User: The target is a DUF4412 domain-containing protein from Acetobacteraceae.

Target sequence: MSRHLVWLAAFACGASVAAHADETPRLIPARDVDVTYQALIGGKMVRERVRWLAADEIERIDVPGRAYMLIDHRNHRTDIVDAKTRSVIETVNPLAGEIADLKDAQFTRLGAERVAKHDCMAWKAVLPGAVTRELCLTEEGVLLREKNDDQTVIEAVKVRFGQLSAKLFDIPLNYQAAPNGNLIAIPPYGP

Starting minibinder: MIIFEKLSKGFTFWDYREFAPLLAKFVLEILDIIEENEDEEDEEEKERKIEEREEEFIEIFEKSV

In silico complex, binder last:
Amino acid sequence: MSRHLVWLAAFACGASVAAHADETPRLIPARDVDVTYQALIGGKMVRERVRWLAADEIERIDVPGRAYMLIDHRNHRTDIVDAKTRSVIETVNPLAGEIADLKDAQFTRLGAERVAKHDCMAWKAVLPGAVTRELCLTEEGVLLREKNDDQTVIEAVKVRFGQLSAKLFDIPLNYQAAPNGNLIAIPPYGP
Amino acid sequence: MIIFEKLSKGFTFWDYREFAPLLAKFVLEILDIIEENEDEEDEEEKERKIEEREEEFIEIFEKSV
Repeated sequence: MSRHLVWLAAFACGASVAAHADETPRLIPARDVDVTYQALIGGKMVRERVRWLAADEIERIDVPGRAYMLIDHRNHRTDIVDAKTRSVIETVNPLAGEIADLKDAQFTRLGAERVAKHDCMAWKAVLPGAVTRELCLTEEGVLLREKNDDQTVIEAVKVRFGQLSAKLFDIPLNYQAAPNGNLIAIPPYGP
Repeated sequence: MIIFEKLSKGFTFWDYREFAPLLAKFVLEILDIIEENEDEEDEEEKERKIEEREEEFIEIFEKSV
């Protein structure tokens, strides 16, 4: 019993751990994509439009009729581009701390699904503190549906892959910096 | 920037992906209040307007998570 079981445990630990540790979903899109979501926010369904420039790892999130947010995942910079005031408001990158959280997440494959006419793999994601989500992610790393406790909280209603103009991800000329925008996850060193 | 101190739940990666447009809108609304009230002599009135908007954001966020 003793020596035979020790050999099996040693082989399992040395061989399998690294291979299975790499089986996690892609969370950042590998291709340019334009996604329209419906999200359950405060008990209401809200439309959200998200576009990705994969080459630079820049995400654009619209604030309809007002502004757009640019999240530069490579340089850890987040800007709100406000058309009303023609200003740029730098905020703390909301995803900067979440790279550390992602390394601690546990992912379990649940099975293939189809959402918004696209195939995705459903995953159970568990963060420390028993925070649980179910995510349906395409092979390219596009989120198509998220559930919290069996409730759909965000779902894609339209997905368009294809090269996007890099100009969509620029700050227009003649916009001015507005230093009062650091409202999230920074010390109160406001203007 | 006291809103994170008022939340009963932490902000995670999953929450930000879902709430990013709401967060951006909240930031813009606070800046609008500050600009619209820069000549207001009643500092308590300015603070009350900001606190009201902060409480609206907190209520929506905590109801959703």

Expert: All structures and binding outcomes here are predictions, with no measured affinities behind them.

User: What happens with binder mutations F4V, E18K and L31W? F4 touches target A185, E18 touches target V153 near E146, and L31 lies against target I89 and N180.

Expert: The set is predicted to be neutral, so the starting design remains the parent. K18 reaches target A39 and I41 and hydrogen-bonds to the L40 backbone. V4 only grazes target P187, while W31 meets I89, A178 and P179. Gains and losses may be cancelling.

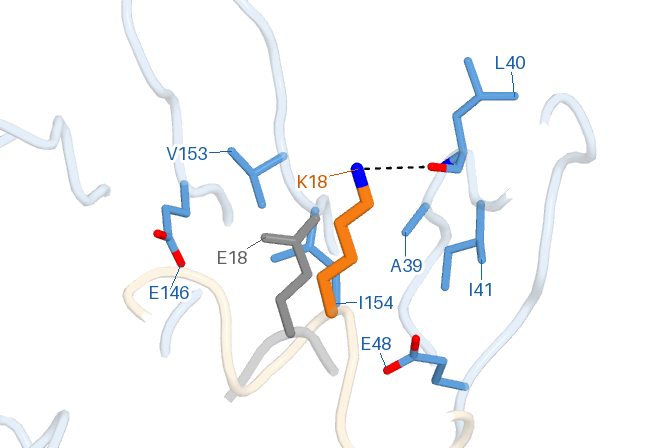
E18K near target A39, L40, I41 and E146, with the old side chain gray, the new one orange and target residues blue. Throughout, dashed lines are the polar contacts of just the one model drawn; a bond that most other predictions lack is treated as absent in the text.

User: How about A20M? This alanine in the binder's first helix just brushes target I61 and M69.

Expert: It underperforms in silico and is dropped. Methionine contacts target I61, M69, P94 and L95, but binder F13 loses target L102 and binder Y16 loses target L95. The longer side chain probably disturbs how its neighbors sit.

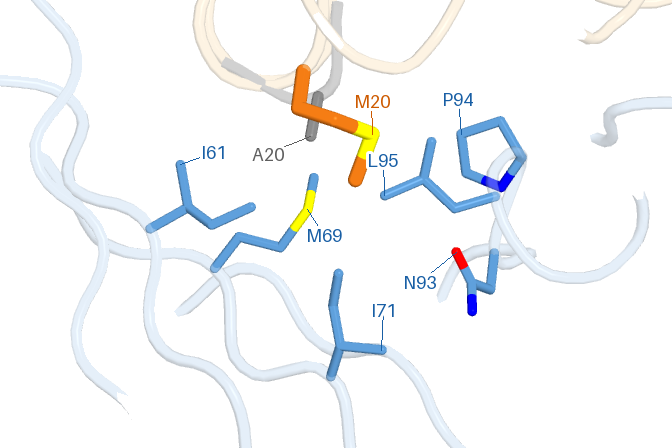
A20M with target I61, M69, P94 and L95.

User: And E18K alone, replacing the glutamate beside target V153 and E146?

Expert: That is a predicted gain, and the candidate becomes the parent. Lysine keeps target V153, adds A39 and I41, and hydrogen-bonds to the L40 backbone. It likely helps by gripping this strand and removing a negative charge near target E146. By implication, F4V, L31W or both offset the benefit earlier.

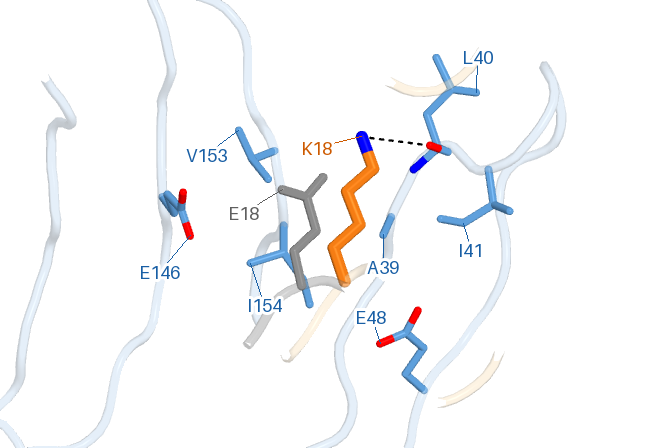
E18K with target A39, L40, I41, E146 and V153.

User: What does V27I do? The valine rests on target I80 and I184.

Expert: It is predicted to be tolerated without benefit, so the parent stands. Isoleucine touches the same residues, suggesting that valine already covers this hydrophobic patch adequately.

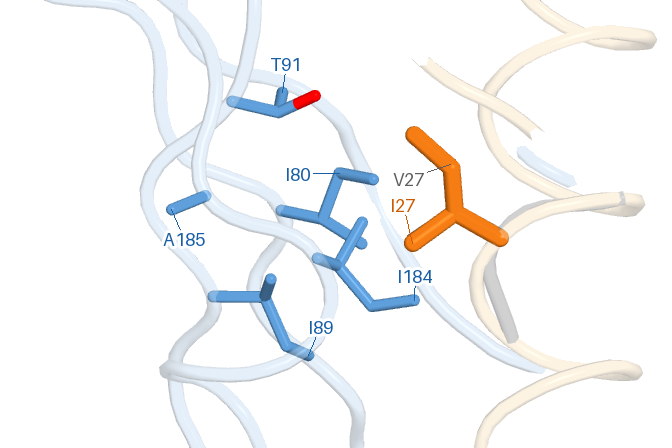
V27I with target I80 and I184.

User: Consider Y16N, A24I and F26N. In this parent Y16 has no stable partner, A24 sits on target I80, and F26 skims target I184.

Expert: The predicted loss is large, and none is kept. N16 hydrogen-bonds to target E59, I24 spreads onto target V63, Y68 and M69, and N26 finds no lasting contact. The binder shifts, with its W14 leaving target L127 and R133. Crowding at 24 or the loss of aromatic rings could be responsible.

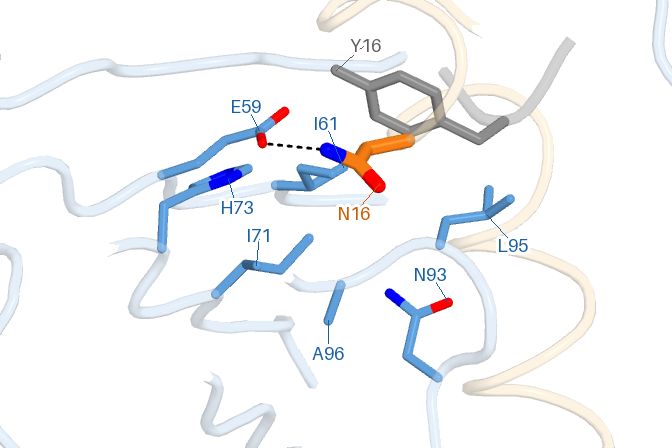
Y16N with target E59, I71 and L95.

User: What about F4L, F11M, Y16F and R17L? F4 touches target I186 and P187, F11 and Y16 lack steady partners, and R17 contacts target Y37 and salt-bridges to E59.

Expert: Together they are predicted to destabilize the complex, so the parent is unchanged. L4 moves toward target V92 and I184, M11 grazes E98, F16 meets I71, P94 and L95, and L17 meets Y37, V50 and I154. The salt bridge disappears and the binder repositions, but no single mutation can be blamed.

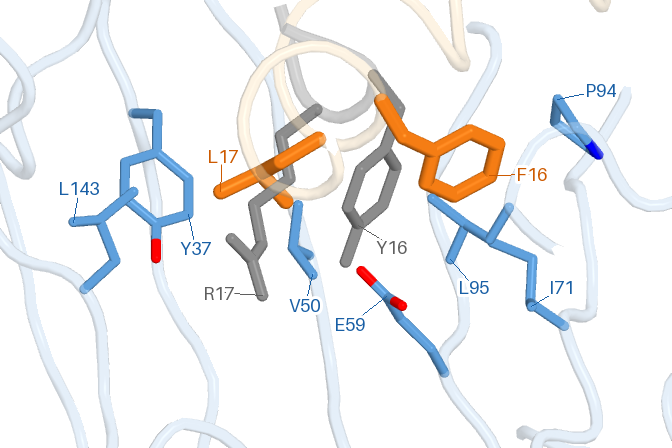
R17L and Y16F with target Y37, V50, E59 and I71.

User: Suppose we make E5W, L28Y and L31N. E5 has no settled contact, L28 touches target R66, I80 and D82, and L31 touches target I89, N180 and I184.

Expert: The candidate is predicted to be neutral and is set aside. In a shifted pose, W5 finds target I186, Y28 lies on R66 and A67, and N31 retains only I89. Binder D32 loses its salt bridge to target K84, so new packing may merely repay what is lost.

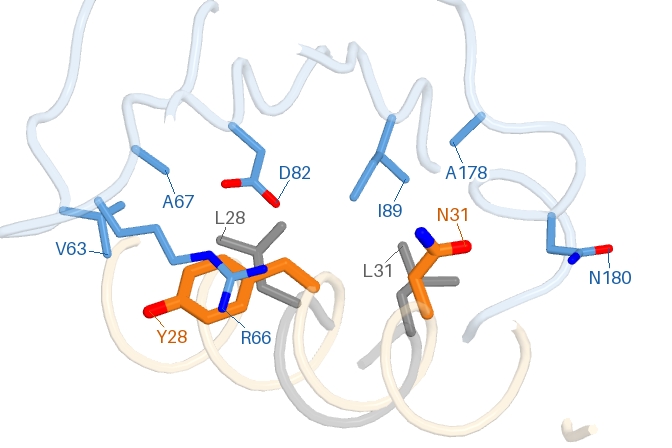
L28Y and L31N with target R66, A67, D82 and I89.

User: And E5D, L28R, I30V and L31P? E5 is again unengaged, L28 and L31 have those same partners, and I30 rests on target I184.

Expert: This combination is predicted to be severely damaging and is discarded. The binder cannot be placed reliably, so there are no contacts to interpret. Proline may break the first helix, and R28 could repel target R66, though neither is tested alone.

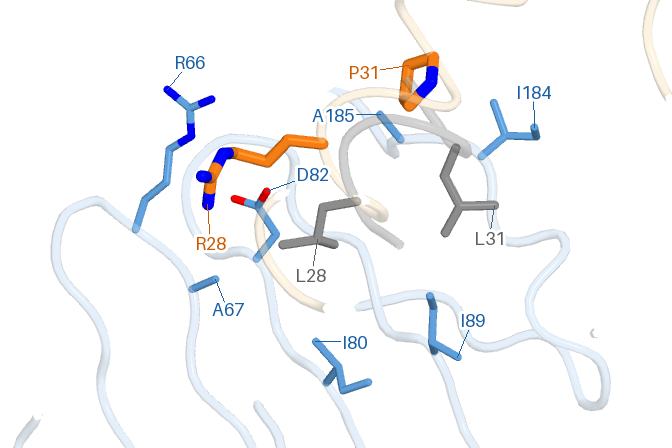
L28R and L31P with target R66, I80, D82 and I89.

User: How do F13Y, W14Y, R17M and I60T fare? F13 grazes target E98, W14 touches L127 and R133, R17 engages Y37 and E59, and I60, in the second helix, brushes I41 and G42.

Expert: They outperform the parent in silico, and all carry forward. The binder resettles, with Y13 hydrogen-bonding to target E59 and touching H73. Y14 lies against target L102, L135 and L143 and hydrogen-bonds to the L27 backbone. M17 contacts target Y37 and V50, while T60 stays peripheral. Plausibly Y13 takes over E59, freeing position 17 for hydrophobic packing, but the credit belongs to the group.

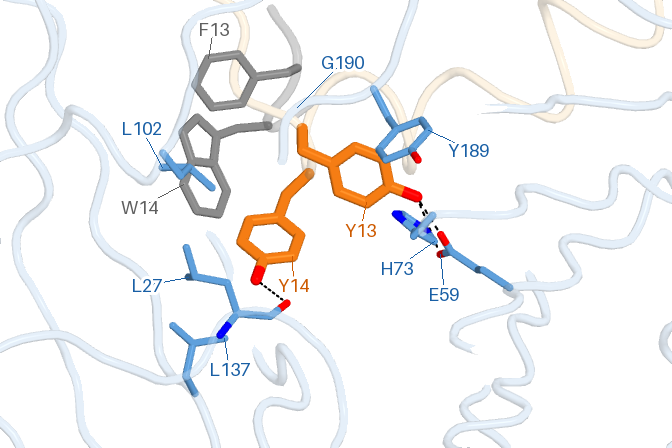
W14Y and F13Y with target L27, E59, H73 and L102.

User: What comes of D15F, F19M, A20R and L31M? D15 salt-bridges to target R133 near E146, F19 touches I41, A20 touches I61, and L31 touches I89 and I184.

Expert: They are predicted to be strongly deleterious, and the parent is retained. F15 and M19 make no steady contacts, while M31 keeps leucine's partners. R20 salt-bridges to target E59 as binder Y13 loses its hold there. Competition for E59 and loss of the R133 bridge are both plausible costs.

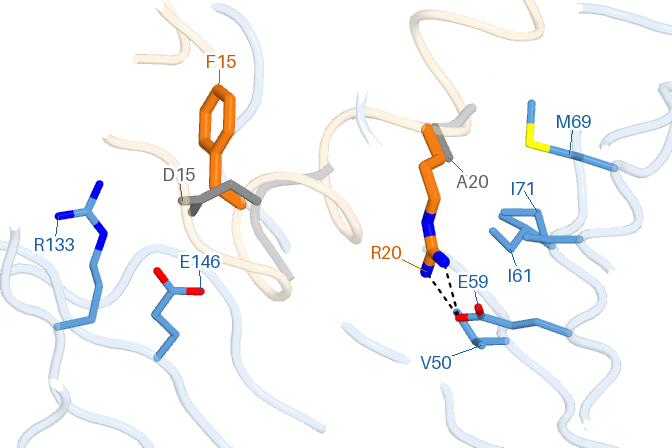
A20R and D15F with target E59, I61, R133 and E146.

User: Does F11I matter? This loop residue makes a backbone hydrogen bond with target A100.

Expert: Its predicted effect is neutral, so F11 stays. Isoleucine preserves that bond, adds one to the target E98 backbone and touches L95, E98 and I99. The contacts do not explain why no gain follows.

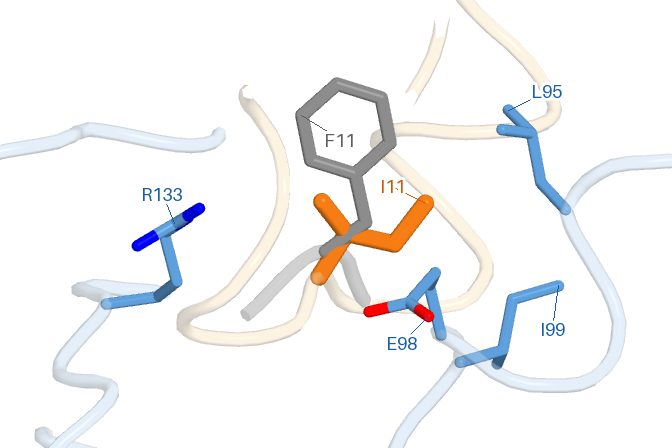
F11I with target L95, E98 and I99.

User: What if L28G removes the side chain lying on target R66, I80 and D82?

Expert: The mutation is predicted to destabilize the complex and is rejected. Glycine offers only a backbone hydrogen bond to target R66, and binder L31 loses target I184. Lost packing and glycine's poor helix propensity probably both contribute.

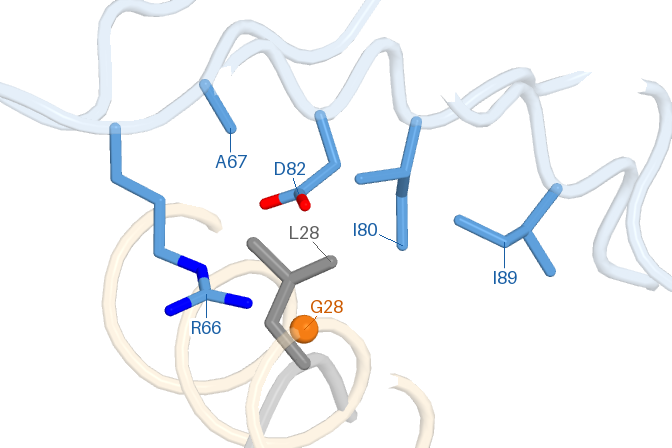
L28G with target R66, I80 and D82.

User: Take Y13K, K18R and V27I. Y13 engages target E59 and H73, K18 lies along A39, L40 and I41, and V27 touches I80 and I184.

Expert: These are predicted to be tolerated, but do not displace the parent. K13 turns to target L102 and hydrogen-bonds to the L27 backbone, which binder Y14 releases. R18 preserves the bond to target L40, and I27 keeps valine's contacts. Position 13 apparently has an alternative to pairing with E59.

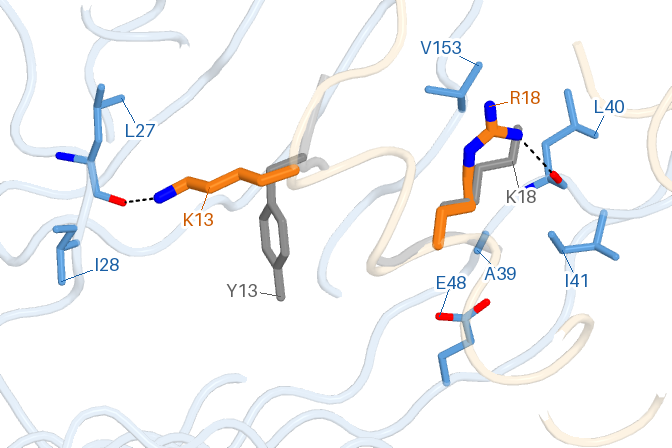
K18R and Y13K with target L27, A39, L40 and V153.

User: What about F11N, L23I, A24V and K63R? F11 bonds to the target A100 backbone, L23 touches I186, A24 touches I80, and K63 touches G42.

Expert: The result is a predicted loss, so none is adopted. N11 only skims target D101 and R133, I23 meets M69, V24 adds V63, and R63 hydrogen-bonds to the G42 backbone. The binder shifts, and its P21 leaves target I61. As with A24I, added bulk at 24 is a suspect, though never isolated.

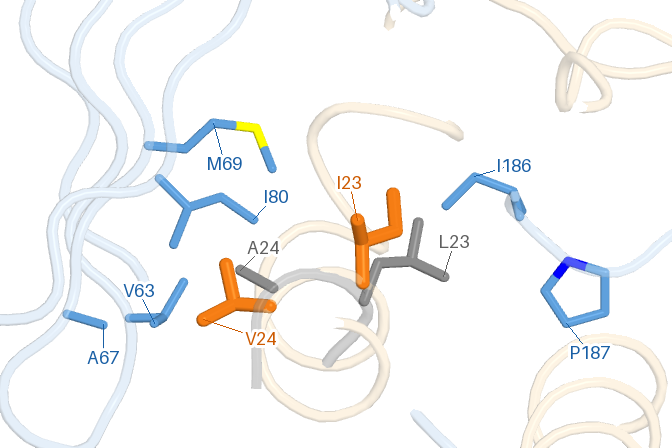
A24V and L23I with target V63, M69, I80 and I186.

User: And Y16F by itself? The tyrosine now touches target I99.

Expert: It is predicted to be neutral, leaving the parent in place. Phenylalanine settles against target M69, I71 and L95. The hydroxyl seems dispensable in these hydrophobic surroundings.

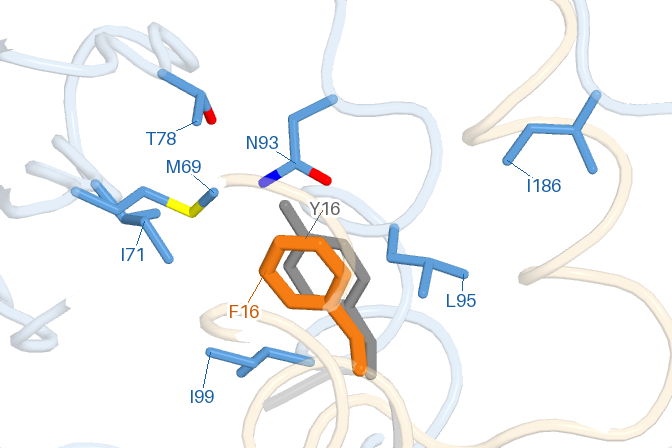
Y16F with target M69, I71, L95 and I99.

User: How does Y16F do alongside E5Q and M17L? Y16 touches target I99, E5 has no regular partner, and M17 touches target Y37 and V50.

Expert: This candidate is predicted to be advantageous and becomes the parent. L17 keeps target Y37 and V50 and adds I61 and I154, F16 touches I71, and Q5 remains unengaged. Since Y16F alone is neutral, leucine's fuller packing is the likeliest cause, though it is not isolated. L17 and F16 also appear in an earlier underperforming candidate, so context evidently matters.

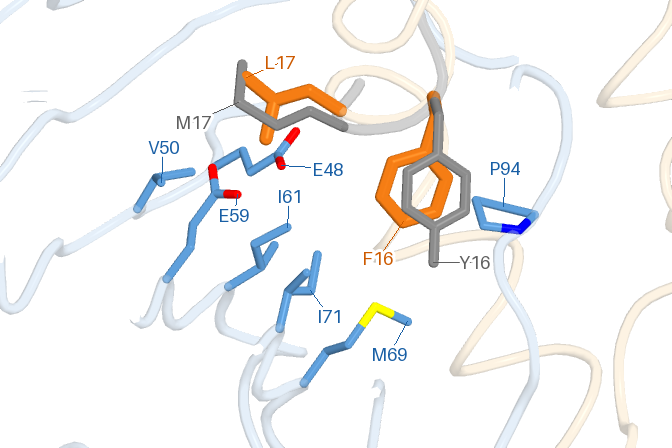
M17L and Y16F with target V50, I61, M69 and I71.

User: What happens with I2L, L17V and S64V? I2 has no stable contact, L17 sits among target Y37, V50, I61 and I154, and S64 touches I41 and hydrogen-bonds to the G42 backbone.

Expert: They are predicted to be deleterious and are not kept. V17 reaches only target I61, V64 touches I41 and G42 without the hydrogen bond, and L2 stays unengaged. The binder also shifts. Underfilling the pocket at 17 and losing serine's hydroxyl could each contribute.

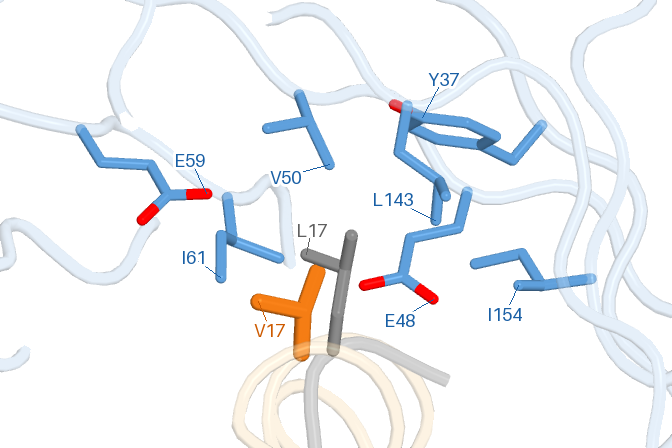
L17V with target Y37, V50, I61 and I154.

User: And L7V? This loop leucine lies on target L95 and Y189.

Expert: It is predicted to be tolerated with no gain, so L7 remains. Valine only brushes target P94, L95 and Y189, suggesting that this packing contributes little.

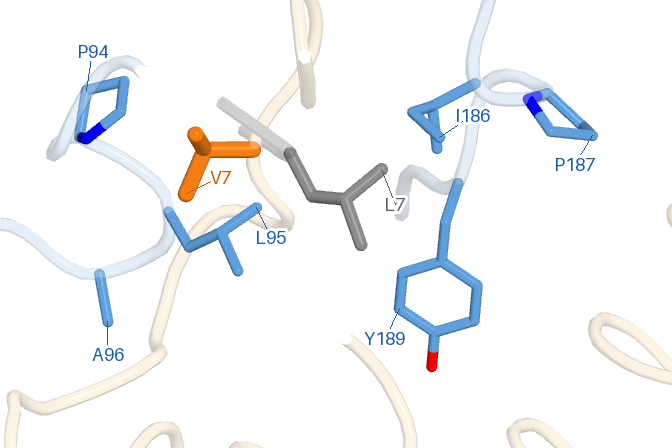
L7V with target P94, L95 and Y189.

User: Which design is best overall?

Expert: The current parent, carrying E5Q, F13Y, W14Y, Y16F, R17L, E18K and I60T. It far outperforms the starting design in silico, with a confidently predicted interface.

Final sequence: MIIFQKLSKGFTYYDFLKFAPLLAKFVLEILDIIEENEDEEDEEEKERKIEEREEEFIETFEKSV

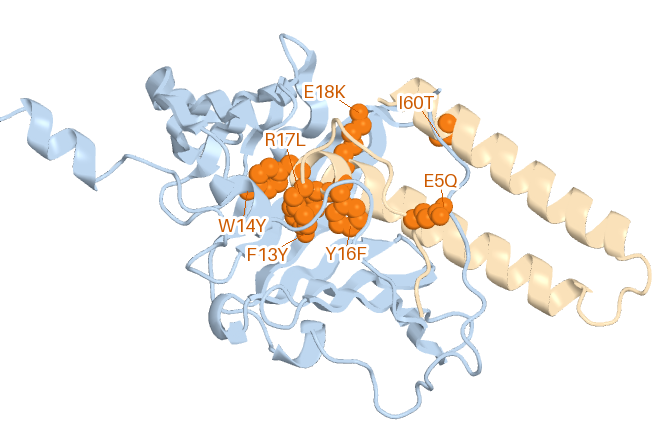
The whole final complex, with the target pale blue, the binder pale orange and side chains that differ from the start as orange spheres.

User: What does this target want from a binder?

Expert: The predictions favor an intact first helix carrying most of the interface. The clearest evidence is for lysine over glutamate at binder position 18, bonding to the target L40 backbone; arginine appears acceptable too. Grouped mutations support leucine at 17, against target Y37, V50, I61 and I154, in the company of tyrosine at 13, by target E59 and H73, and at 14, by target L102, L135 and L143.

The favored design also has an aromatic ring at 16, small alanines at 20 and 24, valine at 27, where isoleucine also fits, and a substantial side chain at 28 near target R66 and I80. Binder D15 pairs with target R133, and binder D32 with target R66 and K84. The second helix adds packing on target I186, P187 and Y189, plus a hydrogen bond from binder S64 to target G42.

The predictions argue against methionine at 20 and glycine at 28. Less certainly, they discourage arginine at 20, bulk at 24, valine at 17, proline at 31 and giving up D15. More contacts alone do not ensure a predicted gain.